User: The target is a cytochrome c domain-containing protein from Pseudomonadota: MTKPFIPSFLLTALLSLSAMADEPFEIGKRLFTQGAKPPCATCHTLSDAGSSGQIGPNLDELAPTTDMVMSAVKGGVGVMPAYEETLSSDEIKALAHYVTTATDK

The starting design is an 89-residue minibinder: SDLLAEVKEILSQLKDADLGKIEAMDKRMREEFTQLMEDSPGDLDAQLKYVDEQKVIFRKLLQEILKRNGFNEEEIKDSTESLMKYYFF

The predicted pose of the binder on its target:
Amino acid sequence: MTKPFIPSFLLTALLSLSAMADEPFEIGKRLFTQGAKPPCATCHTLSDAGSSGQIGPNLDELAPTTDMVMSAVKGGVGVMPAYEETLSSDEIKALAHYVTTATDK
Amino acid sequence: SDLLAEVKEILSQLKDADLGKIEAMDKRMREEFTQLMEDSPGDLDAQLKYVDEQKVIFRKLLQEILKRNGFNEEEIKDSTESLMKYYFF
């Protein structure tokens, strides 16, 4: 098996492109599907996540704002648990970014 | 929570809205559902049934508040469903 040589400037460009990639989106998606306890996907339908949870609303249909997602995740509402004791502020921001970006039409 | 606060803010503008009852119901729902998830994590039917029962209770409460404030039937229906959509996020 041959491994291609990657020159230093291509590696730097790949790291720069990765830094321009939407890392909060990928963090938020991982939290949505498995990192949050309970996972958001258990209760919510969101097409990008491949989730079909029925306890909470379909997020593709709701298309919530960033503020709505952050408020609901942080403090909970009704049967939805609060996550501020188990997720950091940055993790909650990543979830909100993911949900709003994935449901943006 | 900012969503409960938004619902309470809207309702605080209405006559005789019992915001203490709303807050007590919110706390009770969260505690009871958390316990249901812990006791029966795979029992989707029980979880859905609990949520549906709470929706019936909360819908009736909202309709009563709006009726006391002189809203007509169409306004009660539309405003209730809007608030339900926010609250049952």
């Amino acid at each position: 098996m041959t491994k291609p040589f990657i020159p230093s400037f291509l590696l730097t460009a790949l790291l720069s492109l990765s830094a321009m990639a939407d890392e909060p989106f990928e963090i938020g998606k991982r939290l949505f599907t498995q990192g949050a306890k309970p996972p958001c996907a258990t209760c919510h339908t969101l097409s990008d996540a491949g989730s079909s949870g029925q306890i909470g609303p379909n997020l593709d249909e709701l298309a919530p704002t960033t503020d709505m997602v952050m408020s609901a995740v942080k403090g909970g509402v009704g049967v939805m648990p609060a996550y501020e004791e188990t997720l950091s502020s940055d993790e909650i921001k990543a979830l909100a970014h993911y949900v709003t970006t994935a449901t943006d039409k | 929570s900012d969503l409960l606060a938004e619902v309470k803010e809207i309702l605080s503008q209405l006559k005789d809205a019992d915001l203490g009852k709303i807050e007590a119901m919110d706390k009770r729902m969260r505690e009871e559902f958390t316990q249901l998830m812990e006791d029966s994590p795979g029992d989707l039917d029980a979880q859905l049934k609990y949520v549906d029962e709470q929706k019936v209770i909360f819908r009736k409460l909202l309709q009563e508040i709006l009726k006391r404030n002189g809203f007509n039937e169409e306004e009660i229906k539309d405003s209730t469903e809007s608030l339900m959509k926010y609250y049952f996020f």

Where do they meet?

Reply: The site centres on the target's Gly76 to Ala82 loop. Binder residues Met29, Phe33, Tyr50 and Val51 gather around target Val79, while binder Phe89 rests among target residues including Leu62, Met68, Val69 and Met80. All structures here are computed, so every effect on binding is a prediction rather than a measurement.

User: Is the D26N variant worth pursuing for binding?

Reply: Yes, it is predicted to bind better. In the binder's second helix, Asn26 hydrogen-bonds to the backbone of target Gly78, as Asp26 does. A neutral amide may be easier to bury there than a charge. Nearby contacts also rearrange, with binder Tyr86 reaching target Met68. D26N carries forward, and each round builds on the best design so far.

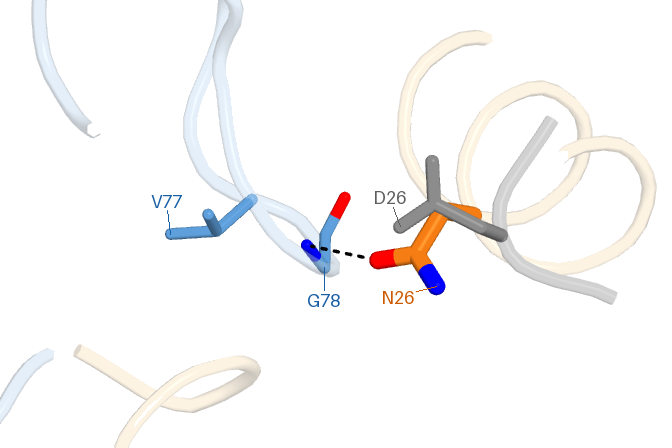
D26N beside target Val77 and Gly78, with the old side chain gray, the new one orange and target residues blue. Each close-up shows one of several predicted models, with close polar atoms joined by dashes; the text goes by what most predictions agree on, which may be fewer bonds.

User: How would V51T/I65V change the binder's engagement with the target?

Reply: It greatly weakens predicted engagement. Both mutations lie in the third helix. Val51 sits against target Val79, whereas Thr51 only grazes it and Ile55, and the binder shifts. Position 65 has no lasting target contact either way. A hydroxyl may suit this greasy patch poorly, though the pair doesn't isolate that effect.

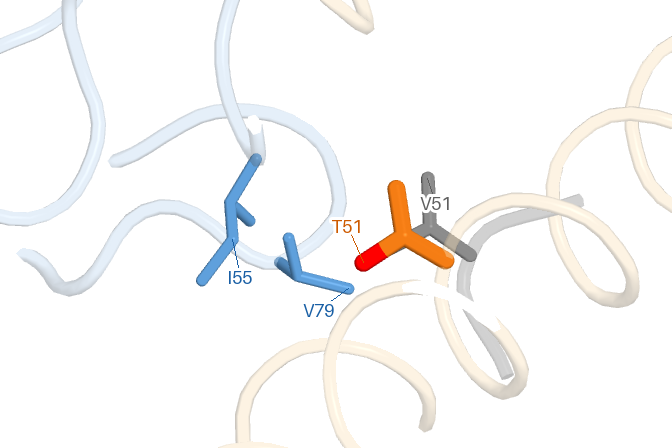
V51T beside target Ile55 and Val79.

User: What happens to affinity when K85E is introduced?

Reply: Predicted affinity holds steady. Lys85, in the binder's fourth helix, leans on target Leu62, which Glu85 only brushes. Neither that contact nor the positive charge seems essential. Lys85 stays.

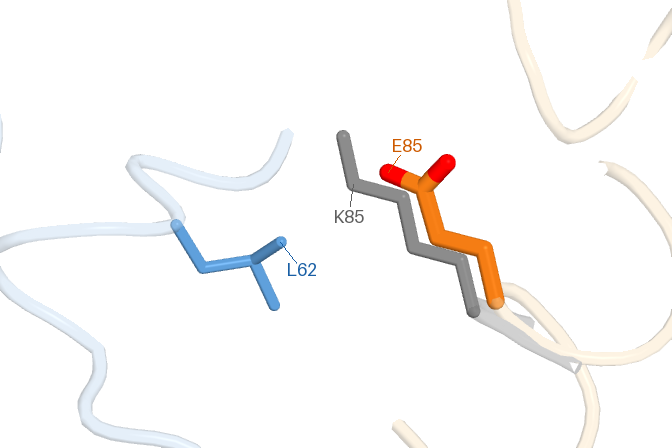
K85E beside target Leu62.

User: What happens to binding if we go with L3Y/L44H?

Reply: Very little, according to the prediction. Tyr3, in the first helix, keeps leucine's contact with target Met68. In the third helix, Leu44's packing against target Ile55 gives way to His44's faint contact with Thr42 and Ile55. The pair is tolerated but not kept.

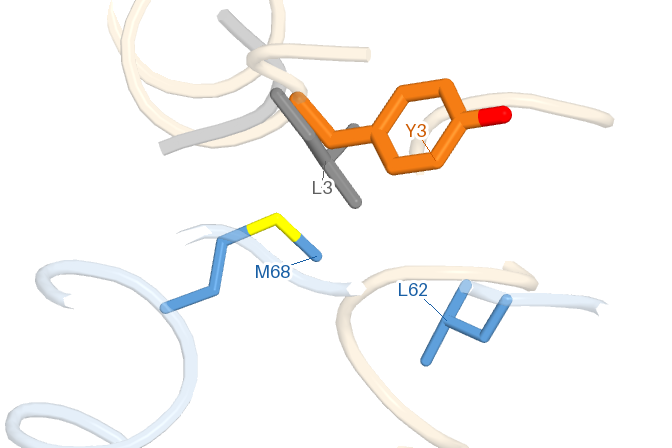
L3Y beside target Leu62 and Met68.

User: Is F33E worth pursuing?

Reply: No, it is predicted to bind worse. From the second helix, Phe33 spans target Ile55 and Val79, while Glu33 reaches only Val79. Placing a carboxylate against these nonpolar side chains probably costs it water without offering a polar partner.

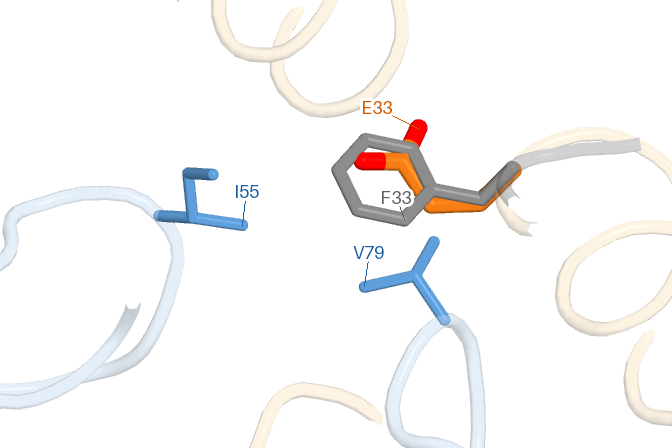
F33E beside target Ile55 and Val79.

User: How would L3E change engagement?

Reply: It leaves modelled engagement about the same. Glu3 still lies against target Met68. Binder Ser1 gains hydrogen bonding to target Asp67, while binder Tyr86 loses its contact with Met68. Position 3 appears permissive, and Leu3 stays.

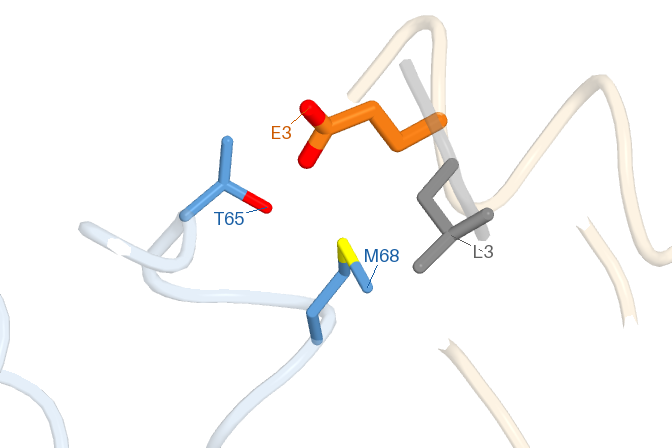
L3E beside target Thr65 and Met68.

User: What happens to affinity with L48K/I65V?

Reply: Predicted affinity rises. In the third helix, Leu48 rests against target Gln54 and Ile55, whereas Lys48 only skims them, and position 65 stays off the interface. Elsewhere, binder Arg30 gains a backbone-to-backbone hydrogen bond with target Gly78, and binder Met37 and Gln47 reach target Pro38 and Ile55, respectively. The binder may be settling more favorably, but neither mutation can take the credit alone. Both join D26N in the best design so far.

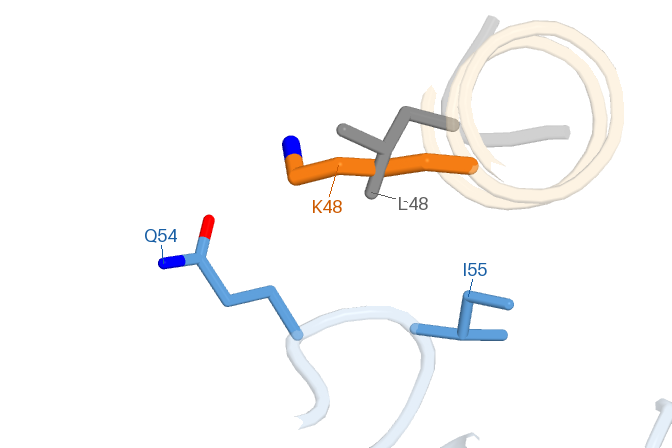
L48K beside target Gln54 and Ile55.

User: What if we go with F33L/L44T?

Reply: Predicted binding gets much weaker. Leu33 keeps target Val79 but loses Ile55, and Thr44 gives up leucine's light touch on target Thr42 and Ile55. Binder Tyr50 also loses Val79. Shrinking both side chains may leave this patch poorly covered, though their shares are unclear.

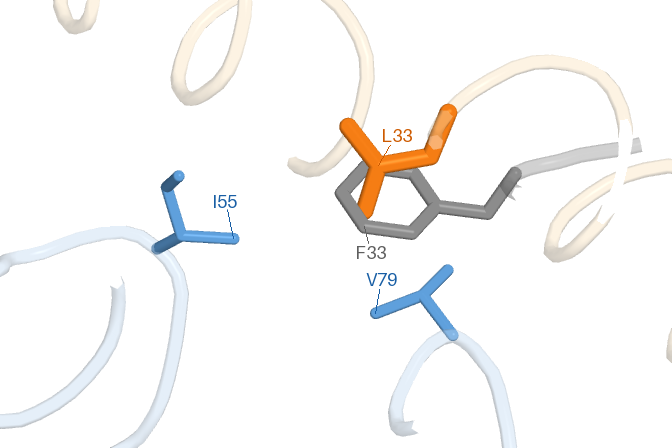
F33L beside target Ile55 and Val79.

User: Is the F33M/Y86F variant worth pursuing?

Reply: Not for binding, which is predicted to be about unchanged. Met33 holds target Val79 without Ile55, which binder Leu44 now covers. In the fourth helix, Phe86 meets target Met68 and Val77 just as tyrosine does. Neither mutation is kept.

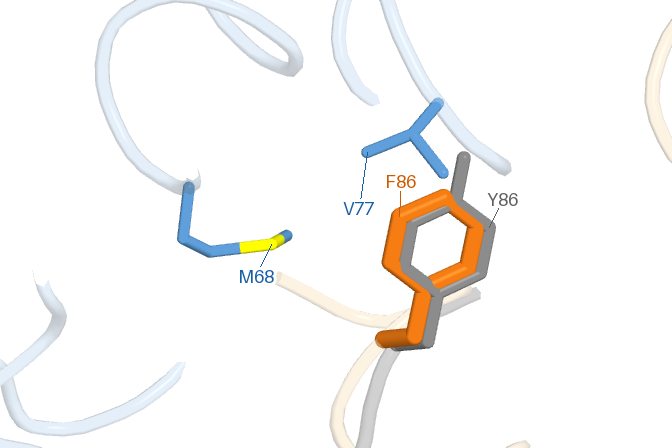
Y86F beside target Met68 and Val77.

User: How would F33M alone change engagement?

Reply: Computed engagement stays level. Again Met33 keeps target Val79 and binder Leu44 picks up target Ile55. Losing Phe33's contact with Ile55 is therefore tolerable, perhaps because flexible, nonpolar methionine still fits while a neighbor fills in.

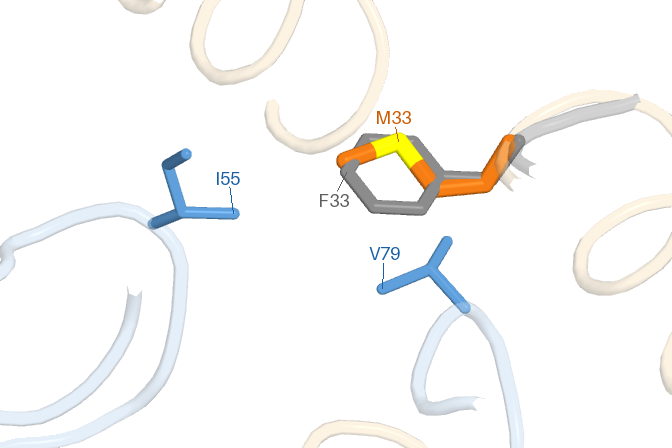
F33M beside target Ile55 and Val79.

User: And what happens to affinity with Y86F alone?

Reply: It is expected to hold steady. Either ring lies against target Met68 and Val77, so the hydroxyl seems to add little. Tyr86 stays.

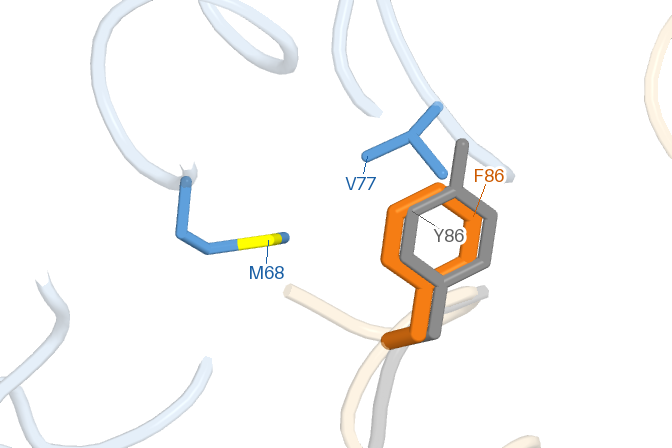
Y86F beside target Met68 and Val77.

User: What happens to binding if we go with A17D/Q47M?

Reply: Nothing much in the prediction, so the pair is left behind. Position 17, in the second helix, has no persistent target contact with either residue. In the third helix, Met47 touches target Ile55 as Gln47 does, with no evident reward for being greasier.

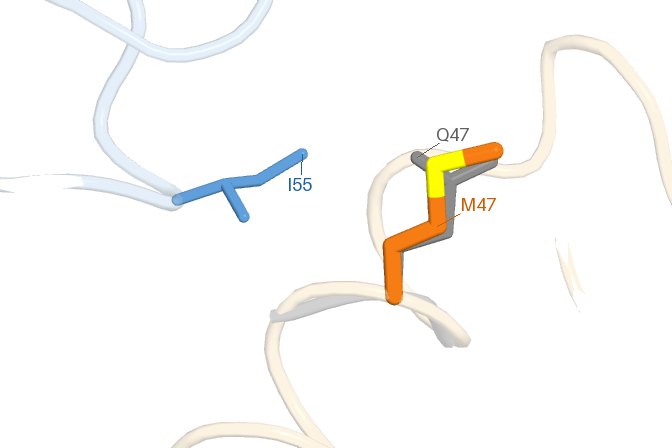
Q47M beside target Ile55.

User: Is L44F/Y87Q worth pursuing?

Reply: No, it is predicted to bind far worse. Tyr87, in the fourth helix, lies against target Val77 and shares a backbone hydrogen bond with Gly78, but Gln87 hardly reaches either. Phe44 gains firmer contact with target Thr42, while binder Arg30 loses its bond to target Gly78. The tyrosine ring may hold its own backbone in place for bonding, although Phe44 could also contribute to the drop.

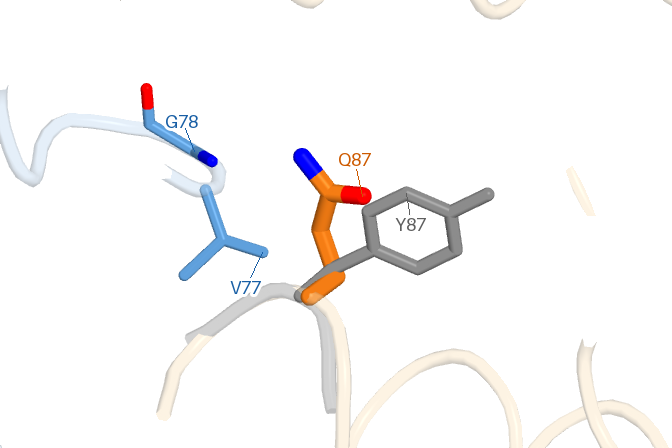
Y87Q beside target Val77 and Gly78.

User: How would Q13F change engagement?

Reply: It leaves predicted engagement essentially unchanged. Neither side chain at this first-helix position makes sustained contact with the target, so the ring has no obvious partner. Gln13 stays.

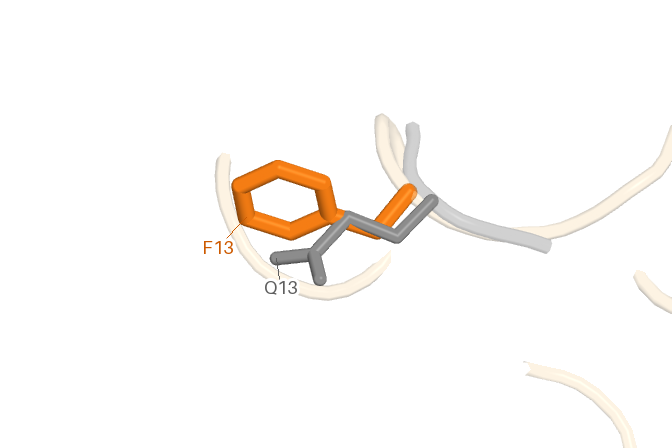
Q13F, with no target residue near enough to be drawn.

User: What happens to affinity when K48D/Y86M is introduced?

Reply: Predicted affinity falls sharply. Beforehand, Lys48 skims target Gln54 and Ile55, and Tyr86 covers target Met68 and Val77. The variant cannot be placed reliably on the target, so contacts can't tell us whether the reversed charge, the lost ring or both are responsible.

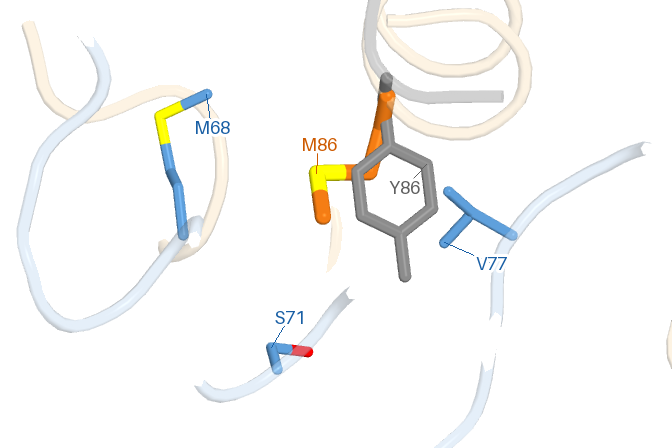
Y86M with target Met68, Ser71 and Val77.

User: What if we go with K48Q/V65I?

Reply: Modelled binding gets much weaker. Gln48 brushes target Gln54 and Ile55 much as lysine does, and the restored Ile65 remains off the interface, so local contacts don't explain it. Farther away, binder Arg30 loses both its contact with target Gly76 and its bond to Gly78, which suggests an indirect effect.

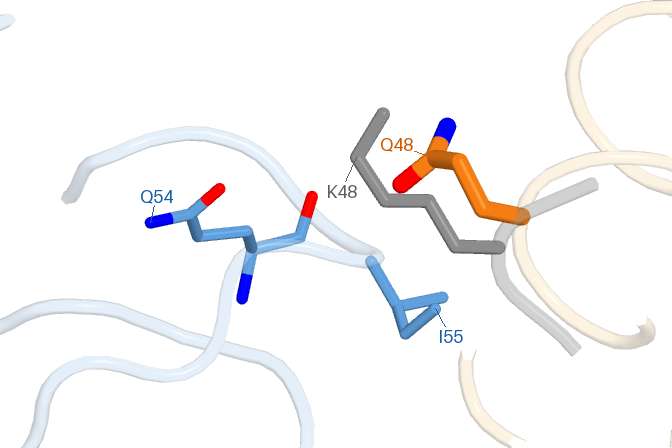
K48Q beside target Gln54 and Ile55.

User: Is the M29T variant worth pursuing?

Reply: No, it is expected to bind far worse. Met29 extends from the second helix to lie against target Gly78. Thr29 only grazes Gly78 and Val79, and binder Arg30 loses its backbone bond to that loop. Glycine has no side chain to meet the binder halfway, so short, branched threonine probably lacks the reach.

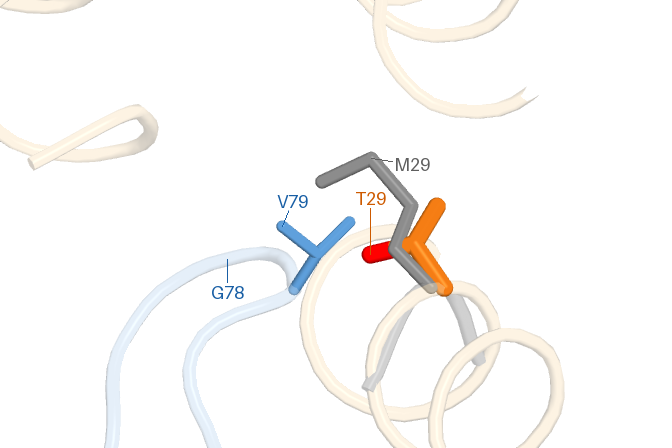
M29T beside target Gly78 and Val79.

User: How would F33W change engagement?

Reply: It weakens predicted engagement greatly. Trp33 still spans target Ile55 and Val79, but binder Met29 loses target Gly78, and binder Arg30 loses its Gly78 bond and its contact with target Met80. The larger ring may be pushing its neighbors away from the loop.

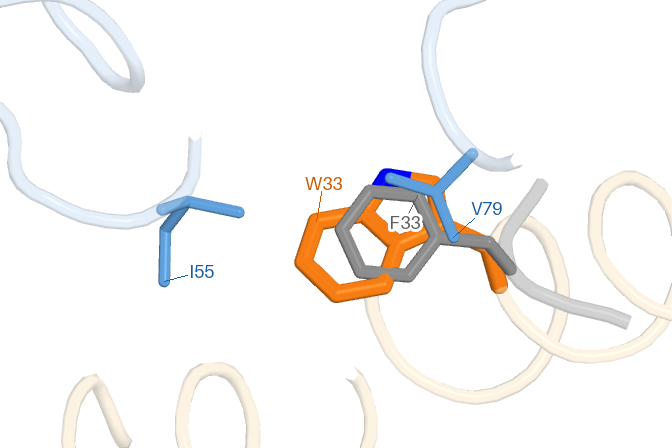
F33W beside target Ile55 and Val79.

User: Which design comes out best overall?

Reply: The D26N/L48K/I65V variant, which is predicted to bind far better than the start and has a confidently modelled interface: SDLLAEVKEILSQLKDADLGKIEAMNKRMREEFTQLMEDSPGDLDAQKKYVDEQKVIFRKLLQEVLKRNGFNEEEIKDSTESLMKYYFF

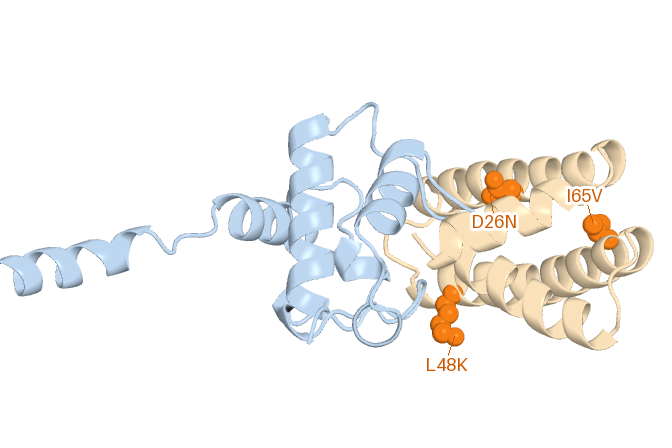
The whole final complex, with the target pale blue, the binder pale orange and the side chains changed by D26N/L48K/I65V as orange spheres.

User: So what does this target want from a binder?

Reply: The predictions favor hydrogen bonds to the backbone of target Gly78, surrounded by well-fitted nonpolar packing. Binder Asn26 bonds there and does better than aspartate, while Arg30 and Tyr87 bond through their own backbones. The Arg30 bond disappears in several large predicted losses, but it also appears in the weaker F33E variant, so it is no guarantee.

Around target Val77, Gly78, Val79 and Ile55, the favored binder side chains are a long methionine at 29 and phenylalanine or methionine at 33. Paired mutations suggest, less firmly, keeping nonpolar Val51 and aromatic rings at 86 and 87. Lys48 and Val65 are best kept together, since their effects are never separated. Binder Tyr50 flanks target Val79, and binder Phe89 fills the hydrophobic patch around target Met68 and Met80, though no round tests either.

The predictions argue against a negative charge or tryptophan's bulk at binder position 33, shrinking 33 and 44 together, and a short polar residue at 29. The changes tried at 3, 13, 17, 47 and 85 make little difference, so a close fit around the target's Gly78 loop is the priority.